The target is an EfeO-type cupredoxin-like domain-containing protein from Alphaproteobacteria.

Here is its sequence: MLYFMICALAAALPAYAGGFVEVDLIIKDHKFHPETLKLPAGKKIRITVHNQDSTIEEFESIDLKREKIVLGNSKARVILAPLKPGTYKFFGEFHEETAQGKIVVEQETGKDV

And here is the starting nanobody, numbered sequentially along its chain: EVQLVESGGGLVKPGGSLRLSCAASGRTSSDYKMAWFRQAPGKEREFVSAILAEGATKYADSVKGRFTISRDNAKNSLYLQMNSLRAEDTAVYYCAAALRFAPARRPENYVYWGQGTLVTVSS

Structure prediction before any mutation:
């Protein structure tokens, strides 16, 4: 016995709801990997910080006005408002001498005015 | 502005205990990283312990397991419980406060300092 097929509306609904540039940052051996993140200016950013060490860490930055504890063998998310072009330093509060990094923000423009 | 006043220093025998207090005035201590530093005669000021704005704690290796930092936000006070005291713990102990987001171990990041309280550990 055949069941009727409902005509599928082929309209692809715009389901894009992501406002974030997504990036991963790894803590391993008390260091950040990569040490330099290159990110676009003017975009909201979501950093997922993956702590692959067994020890506690804290992503921390004066320049970004952000701090986030990342438990051992765990992850945490850091949300950044849109940034202007520039360099934004960050560090790991619990391993400051080894856990250093920076975000380099570049303008995504095709033309100067 | 924040003003800091330490108390609780004194003379104690090796193996003894003291509790230092730091009364803060002005904005609550929860807006700041709070720390204890110490300075022994003829030595540079060194980091002892900090409590971060989120409540996590840090200790110098020389004091881990013997000292406990805590904060009472209702009393606007910082404490250092010092157990199993040793002669090398003899120093002037300072309470300090810094704004968030700066490394907690570095004395140059601290903008408010108390006058210090002397701890002497001697037989």
């Amino acid at each position: 016995m055949l069941y009727f097929m409902i005509c599928a509306l082929a309209a692809a609904l715009p389901a894009y709801a992501g406002g974030f540039v997504e990036v991963d940052l790894i803590i391993k051996d008390h260091k950040f990997h990569p040490e330099t993140l290159k990110l676009p200016a003017g975009k909201k950013i979501r950093i997922t910080v993956h702590n692959q060490d067994s020890t506690i860490e804290e992503f921390e930055s004066i320049d970004l006005k952000r701090e986030k504890i990342v438990l051992g063998n765990s992850k945490a998310r850091v949300i950044l408002a849109p940034l202007k072009p520039g360099t934004y330093k960050f560090f790991g509060e619990f391993h400051e001498e080894t856990a250093q990094g920076k975000i380099v923000v570049e303008q995504e423009t095709g033309k100067d005015v | 502005e924040v003003q800091l006043v330490e108390s609780g220093g004194g003379l104690v025998k090796p193996g003894g205990s003291l509790r230092l207090s730091c009364a803060a005035s002005g904005r609550t201590s929860s807006d700041y990283k709070m720390a204890w530093f110490r300075q022994a005669p003829g030595k540079e000021r060194e980091f002892v312990s900090a409590i971060l704005a989120e409540g996590a704690t840090k200790y110098a290796d020389s004091v881990k397991g013997r000292f406990t930092i805590s904060r009472d936000n209702a009393k606007n006070s910082l404490y250092l419980q010092m157990n199993s005291l040793r002669a090398e713990d003899t120093a002037v102990y300072y309470c300090a406060a810094a704004l968030r987001f700066a490394p907690a171990r570095r004395p140059e990041n601290y903008v408010y300092w108390g006058q210090g309280t002397l701890v002497t550990v001697s037989s």

Every structure and binding outcome that follows is computed, not measured.

We begin with K33N, and this variant is predicted to bind the target far worse. The binder's Lys33, in CDR1, forms salt bridges with the target's Glu60 and Glu93. Asparagine is shorter and uncharged, and with it the nanobody can no longer be placed reliably on the target. We can infer that this acidic spot needs a positive charge with some reach. The starting design remains our best so far, the incumbent.

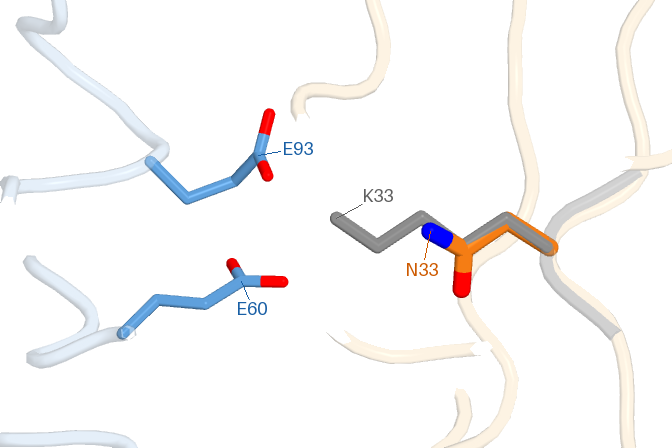
K33N is laid onto the earlier design's pose, with the old side chain gray, the new one orange, and target residues Glu60 and Glu93 blue. The close-ups each come from a single predicted structure, whose polar contacts are dashed; a bond that most other predictions lack is treated as absent in the text.

The T28I/A53T mutant is expected to keep roughly the affinity of the incumbent. Binder position 28, in CDR1, makes no lasting contact as either threonine or isoleucine. In CDR2, Ala53 only grazes the target's Glu67, while threonine forms a hydrogen bond with it. So a new hydrogen bond need not bring a net gain, and neither swap is kept.

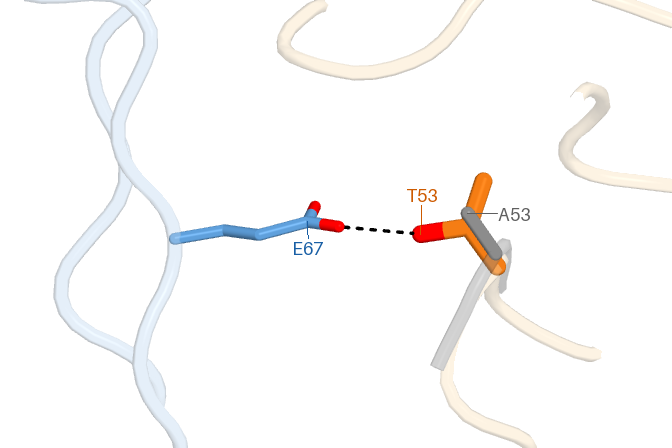
A53T is shown beside the target's Glu67.

The binder bearing R100H is predicted to engage the target less tightly than the incumbent does. Arg100, in its CDR3, makes a salt bridge with the target's Glu67, and with histidine the binding pose becomes uncertain. Histidine is shorter and mostly neutral at physiological pH, which probably makes it a poor partner for that carboxylate. We keep the arginine.

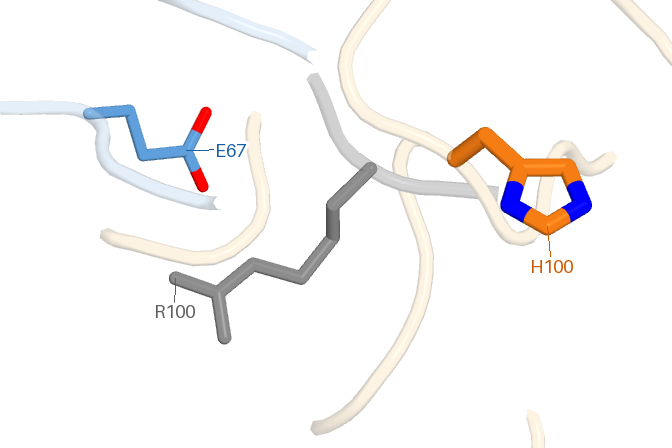
R100H is shown with the target's Glu67.

The modeled complex suggests that K33N/F101I, versus the incumbent, greatly loosens binding. Besides removing the lysine again, this replaces CDR3's Phe101, which lies against the target's Ile62, Lys65, Arg66 and Glu67 and hydrogen-bonds through its backbone to target Glu60. The mutant finds no dependable pose. Since K33N was already very damaging alone, we cannot tell what the isoleucine does, and both swaps are dropped.

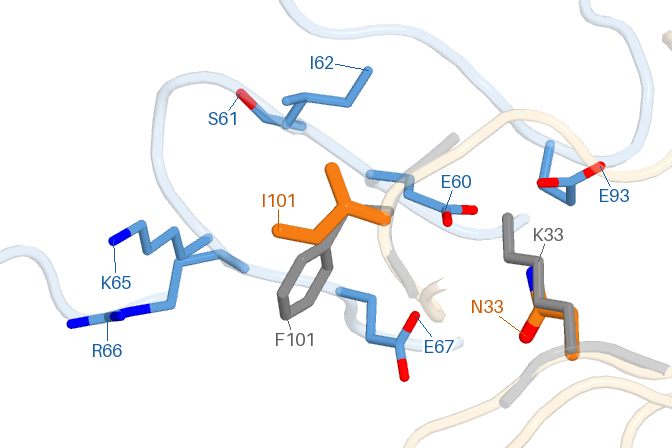
K33N/F101I is laid onto the earlier design's pose, with target residues including Glu60, Ile62, Lys65, Glu67 and Glu93.

From what the model says, L52Y likely diminishes binding a great deal. The binder's Leu52, in CDR2, rests against the target's Phe94, an aliphatic side chain on an aromatic ring. With tyrosine there, the complex has no convincing arrangement. A plausible reading is that this spot has little room for a larger, rigid ring with a polar tip. Leucine stays.

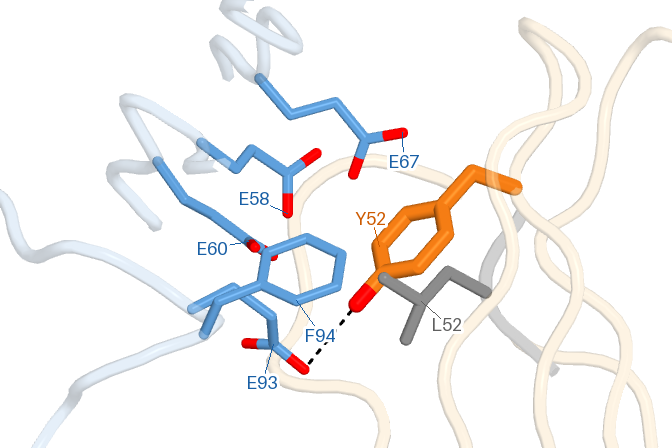
L52Y is shown among the target's Glu58, Glu60, Glu67, Glu93 and Phe94.

Relative to the incumbent, F101Y/R105S makes the predicted interaction stronger. Both swaps are in CDR3. Tyr101 keeps the phenylalanine's contacts and adds a hydrogen bond to the backbone of the target's Lys65, something its hydroxyl makes possible. Binder Arg105 had no stable partner, and serine just brushes the target's Glu93 and Glu96. Elsewhere, binder Lys58 comes away from target Phe94. The hydroxyl is a tempting explanation, but the swaps arrive together, so neither can claim the credit. This mutant becomes the incumbent.

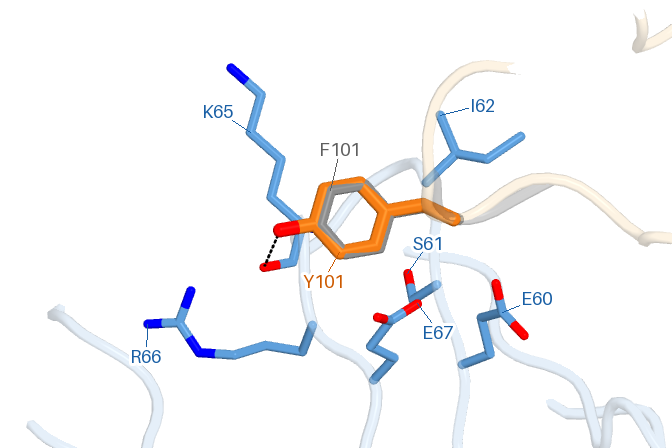
F101Y is shown with the target's Glu60, Ser61, Ile62, Lys65, Arg66 and Glu67.

The P103S variant is predicted to bind the target better. In CDR3, Pro103 sits against the target's Phe91 and Glu96. Serine holds on to the ring and offers the glutamate a hydrogen bond, which proline cannot donate. Binder Lys58 also returns to target Phe94, and the backbone of binder Tyr101 gains a hydrogen bond to target Glu67. The benefit may come from both the new donor and a loop that settles more freely. We carry Ser103 forward.

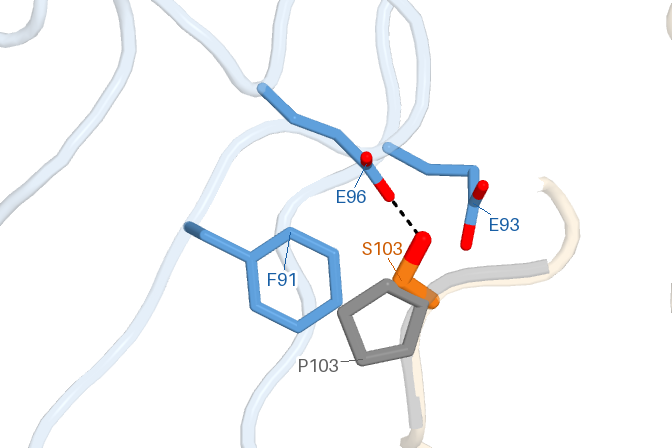
P103S is shown beside the target's Phe91, Glu93 and Glu96.

On this new incumbent, the R100H variant is expected to lose affinity. The binder's Arg100 now lies along the target's Glu67 as well as pairing with its charge, whereas histidine makes no consistent contact. A backbone hydrogen bond to target Glu60 also shifts from binder Tyr101 to Ala102. Seeing the same result in a second background supports the idea that length and charge matter here, and Arg100 stays.

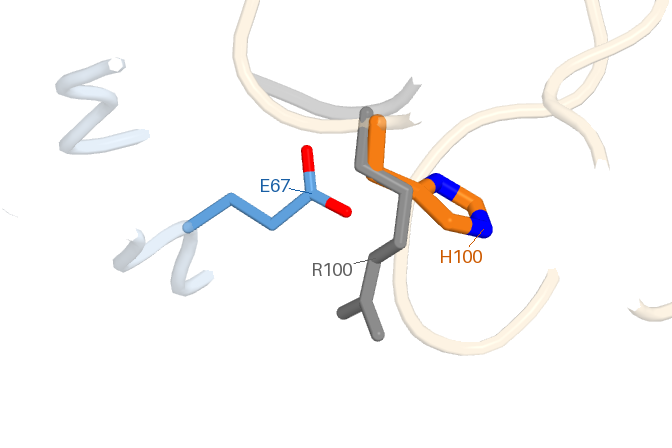
R100H is drawn next to the target's Glu67.

The binder bearing Y101Q is computed to engage the target less tightly than the incumbent does. Glutamine preserves the backbone hydrogen bonds to the target's Glu60 and Glu67, and lies against target Ser61, Ile62, Lys65 and Arg66. What goes missing is the tyrosine's packing against Glu67 and its hydrogen bond to the Lys65 backbone. A flexible amide seems an incomplete substitute for a broad ring, so tyrosine is retained.

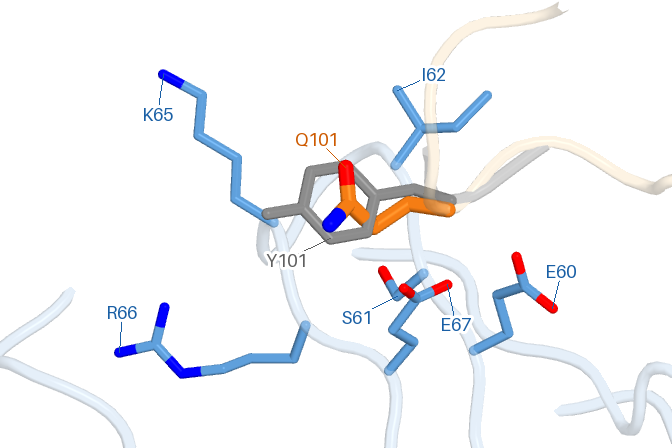
Y101Q is shown with the target's Glu60, Ser61, Ile62, Lys65, Arg66 and Glu67.

The modeled complex suggests that E54D/S103T sharply loosens binding. The binder's Glu54, in CDR2, touches the target's Glu67 and Ile69 and hydrogen-bonds to the Ile69 backbone, though it sits near the like charge of target Glu58. Binder Ser103 meets target Phe91 and Glu96. Both swaps look conservative, yet the mutant has no well-defined pose. Aspartate may fall short, or threonine's extra methyl may crowd the loop; we cannot separate the two. Neither is kept.

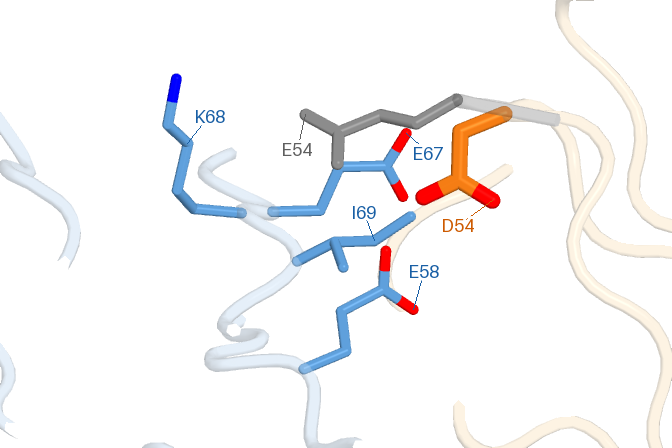
E54D is shown among the target's Glu58, Glu67, Lys68 and Ile69.

From what the model says, Y101V/A102V likely diminishes binding severely. The binder's Val101 still touches the target's Lys65, Arg66 and Glu67, but makes none of the tyrosine's hydrogen bonds. Binder position 102 gains a backbone hydrogen bond to target Glu60, and neither position now leans on target Ile62. In CDR2, Ala53 meets target Glu67, and Glu54 trades its hydrogen bond to target Ile69 for a salt bridge with target Lys68. Losing the ring is a reasonable suspect, given Y101Q, though it is not isolated here. The incumbent stands.

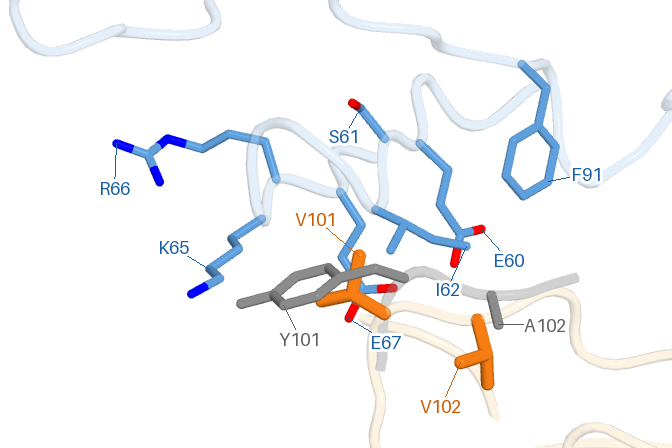
Y101V/A102V is shown with target residues including Glu60, Ile62, Lys65, Arg66, Glu67 and Phe91.

Relative to the incumbent, A102S makes the predicted interaction neither appreciably stronger nor weaker. The binder's Ala102 rests on the target's Ile62, while serine instead makes a backbone hydrogen bond to target Glu60. It looks like an even trade of a small nonpolar contact for a polar one, and the swap is not adopted.

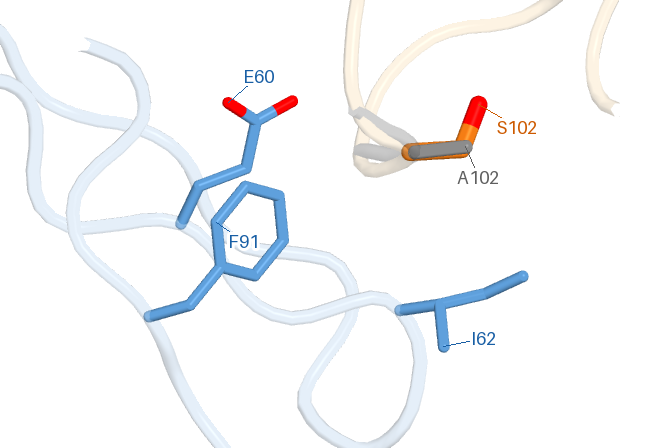
A102S is shown beside the target's Glu60, Ile62 and Phe91.

The K58R/Y101D variant is predicted to bind the target far worse. Lys58, in the binder's CDR2, forms a salt bridge with the target's Glu93, hydrogen-bonds to its backbone and lies against target Phe94. Arginine keeps the charge but changes the shape. Aspartate at binder position 101 removes the ring and would bring a negative charge near target Glu60 and Glu67. Either swap could explain why no trustworthy pose emerges, and both are discarded.

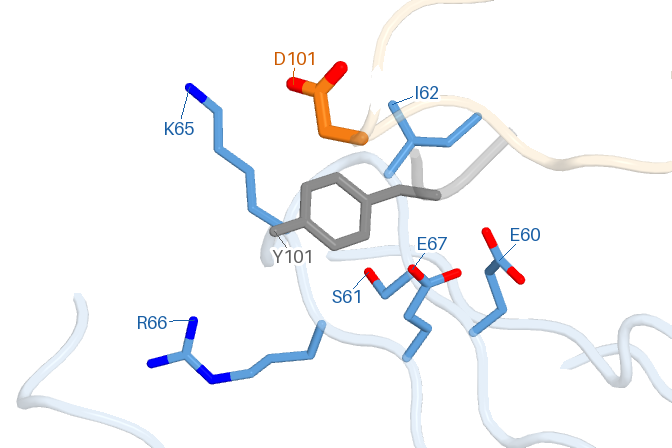
Y101D is shown with the target's Glu60, Ser61, Ile62, Lys65, Arg66 and Glu67.

The L52N/A104R mutant is expected to lose much of its affinity. The binder's Leu52 sits against the target's Glu93 and Phe94, and Ala104, in CDR3, hydrogen-bonds through its backbone to that same glutamate. After the swaps, the nanobody's placement is unresolved. Asparagine gives up a hydrophobic surface, and arginine may be too bulky despite its complementary charge, but we cannot divide the blame. The incumbent is unchanged.

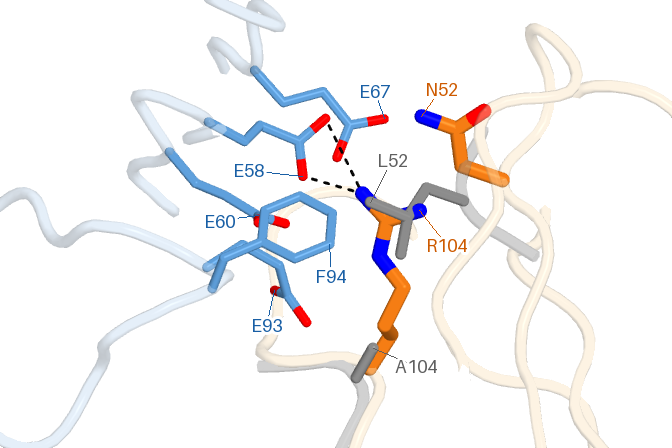
L52N/A104R is shown among the target's Glu58, Glu60, Glu67, Glu93 and Phe94.

The binder bearing G55D/A102V is predicted to engage the target far more tightly than the incumbent does. The swapped residues' own contacts do not explain this. Position 55, in CDR2, has no regular partner before or after. Where binder Ala102 rested on target Ile62, valine only skims the target's Glu60, Ile62, Phe91 and Glu93.

Now consider the neighbors. Binder Ala53 gains a backbone hydrogen bond to target Glu58 and settles against target Glu67. Binder Glu54 leaves the like charge of Glu58 and forms a salt bridge with target Lys68. In exchange, binder Arg100 loses its packing against Glu67, and binder Tyr101 its backbone hydrogen bond to target Glu60. Perhaps CDR2 seats better, although some of these shifts also appeared with Y101V/A102V. Neither swap is tested alone, and both go into the new incumbent.

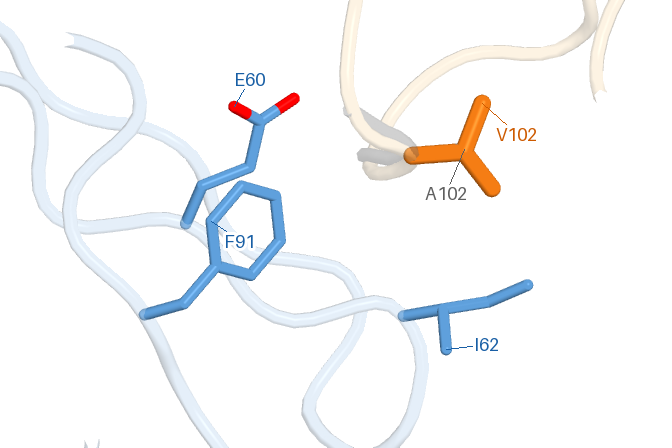
A102V is shown beside the target's Glu60, Ile62 and Phe91.

The modeled complex suggests that L52R/Y101Q, versus this incumbent, greatly loosens binding. The binder's Leu52 still lies on the target's Glu93 and Phe94. Binder Tyr101 spans target Ser61, Ile62, Lys65, Arg66 and Glu67, with hydrogen bonds to the backbones of Ile62 and Lys65. The mutant cannot be positioned with any certainty. Y101Q was already costly alone, and a long, charged side chain beside Phe94 may add to the harm. We keep neither.

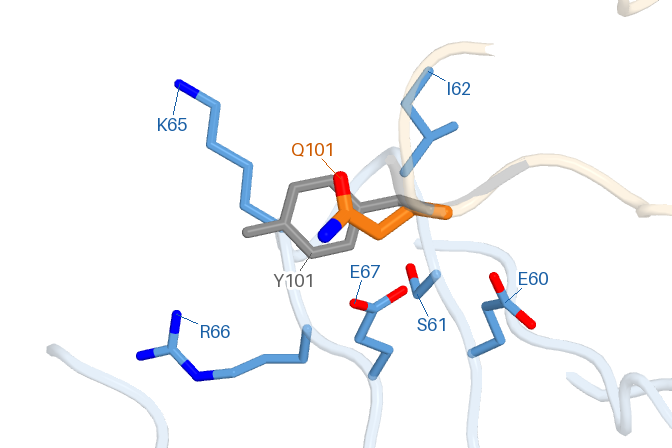
Y101Q is drawn among the target's Glu60, Ser61, Ile62, Lys65, Arg66 and Glu67.

From what the model says, E54W likely diminishes binding by a wide margin. The binder's Glu54 pairs with the target's Lys68, rests on target Ile69 and hydrogen-bonds to its backbone. Tryptophan, for all its size, makes only glancing contact with target Glu67 and Ile69. Binder Leu52 also loses touch with target Glu93, and binder Ala53 loses its hydrogen bond to target Glu58. Bulk apparently cannot replace a well-placed carboxylate, and glutamate stays.

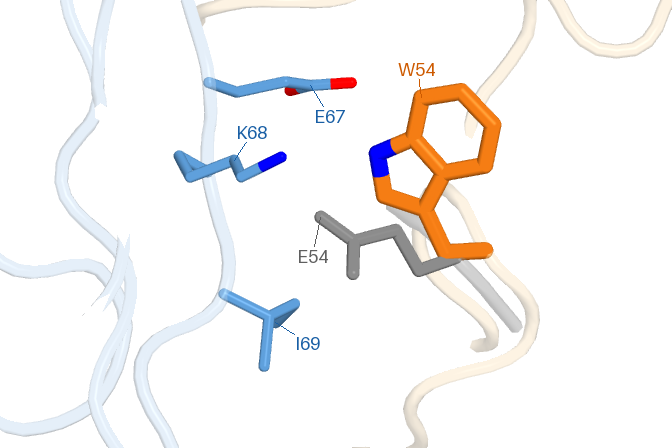
E54W is shown with the target's Glu67, Lys68 and Ile69.

That leaves G55D/F101Y/A102V/P103S/R105S as the best design overall, with a confidently modeled interface and far better predicted binding than the start.

Here is its sequence: EVQLVESGGGLVKPGGSLRLSCAASGRTSSDYKMAWFRQAPGKEREFVSAILAEDATKYADSVKGRFTISRDNAKNSLYLQMNSLRAEDTAVYYCAAALRYVSASRPENYVYWGQGTLVTVSS

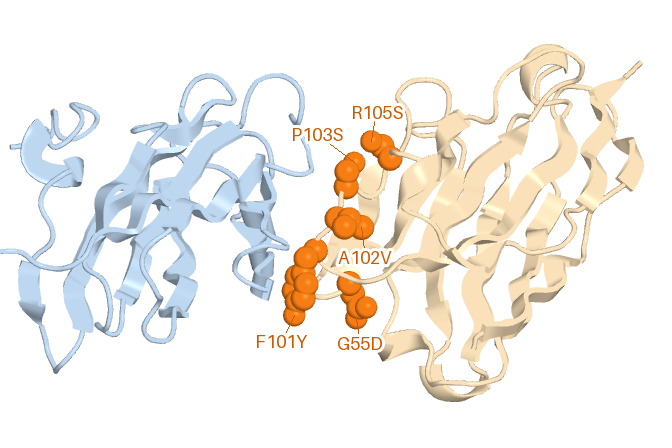
The whole final complex has the target in pale blue and the binder in pale orange, with side chains that differ from the start as orange spheres.

So what does this target want from a binder? Its site is rich in glutamates, and the predictions favor long, positive side chains to meet them: binder Lys33 for target Glu60 and Glu93, and binder Arg100 for target Glu67. The binder's Lys58 and Arg106 pair with target Glu93 and Glu96 respectively, though no mutant isolates either. At binder position 54 the preference reverses, with a glutamate reaching target Lys68 and the Ile69 backbone.

Among those charges, the predictions favor leucine at binder position 52 against target Phe94, an aromatic residue such as tyrosine at 101 across the target's stretch from Ser61 to Glu67, and serine at 103 beside target Phe91 and Glu96. Binder Asp55 and Val102 are favored as a pair, and Ser105 in company with Tyr101.

They argue against shorter, neutral residues at binder positions 33 and 100, large rings at 52 and 54, and giving up the ring at 101. Even swaps as mild as E54D/S103T deserve caution, since together they unsettle the modeled complex.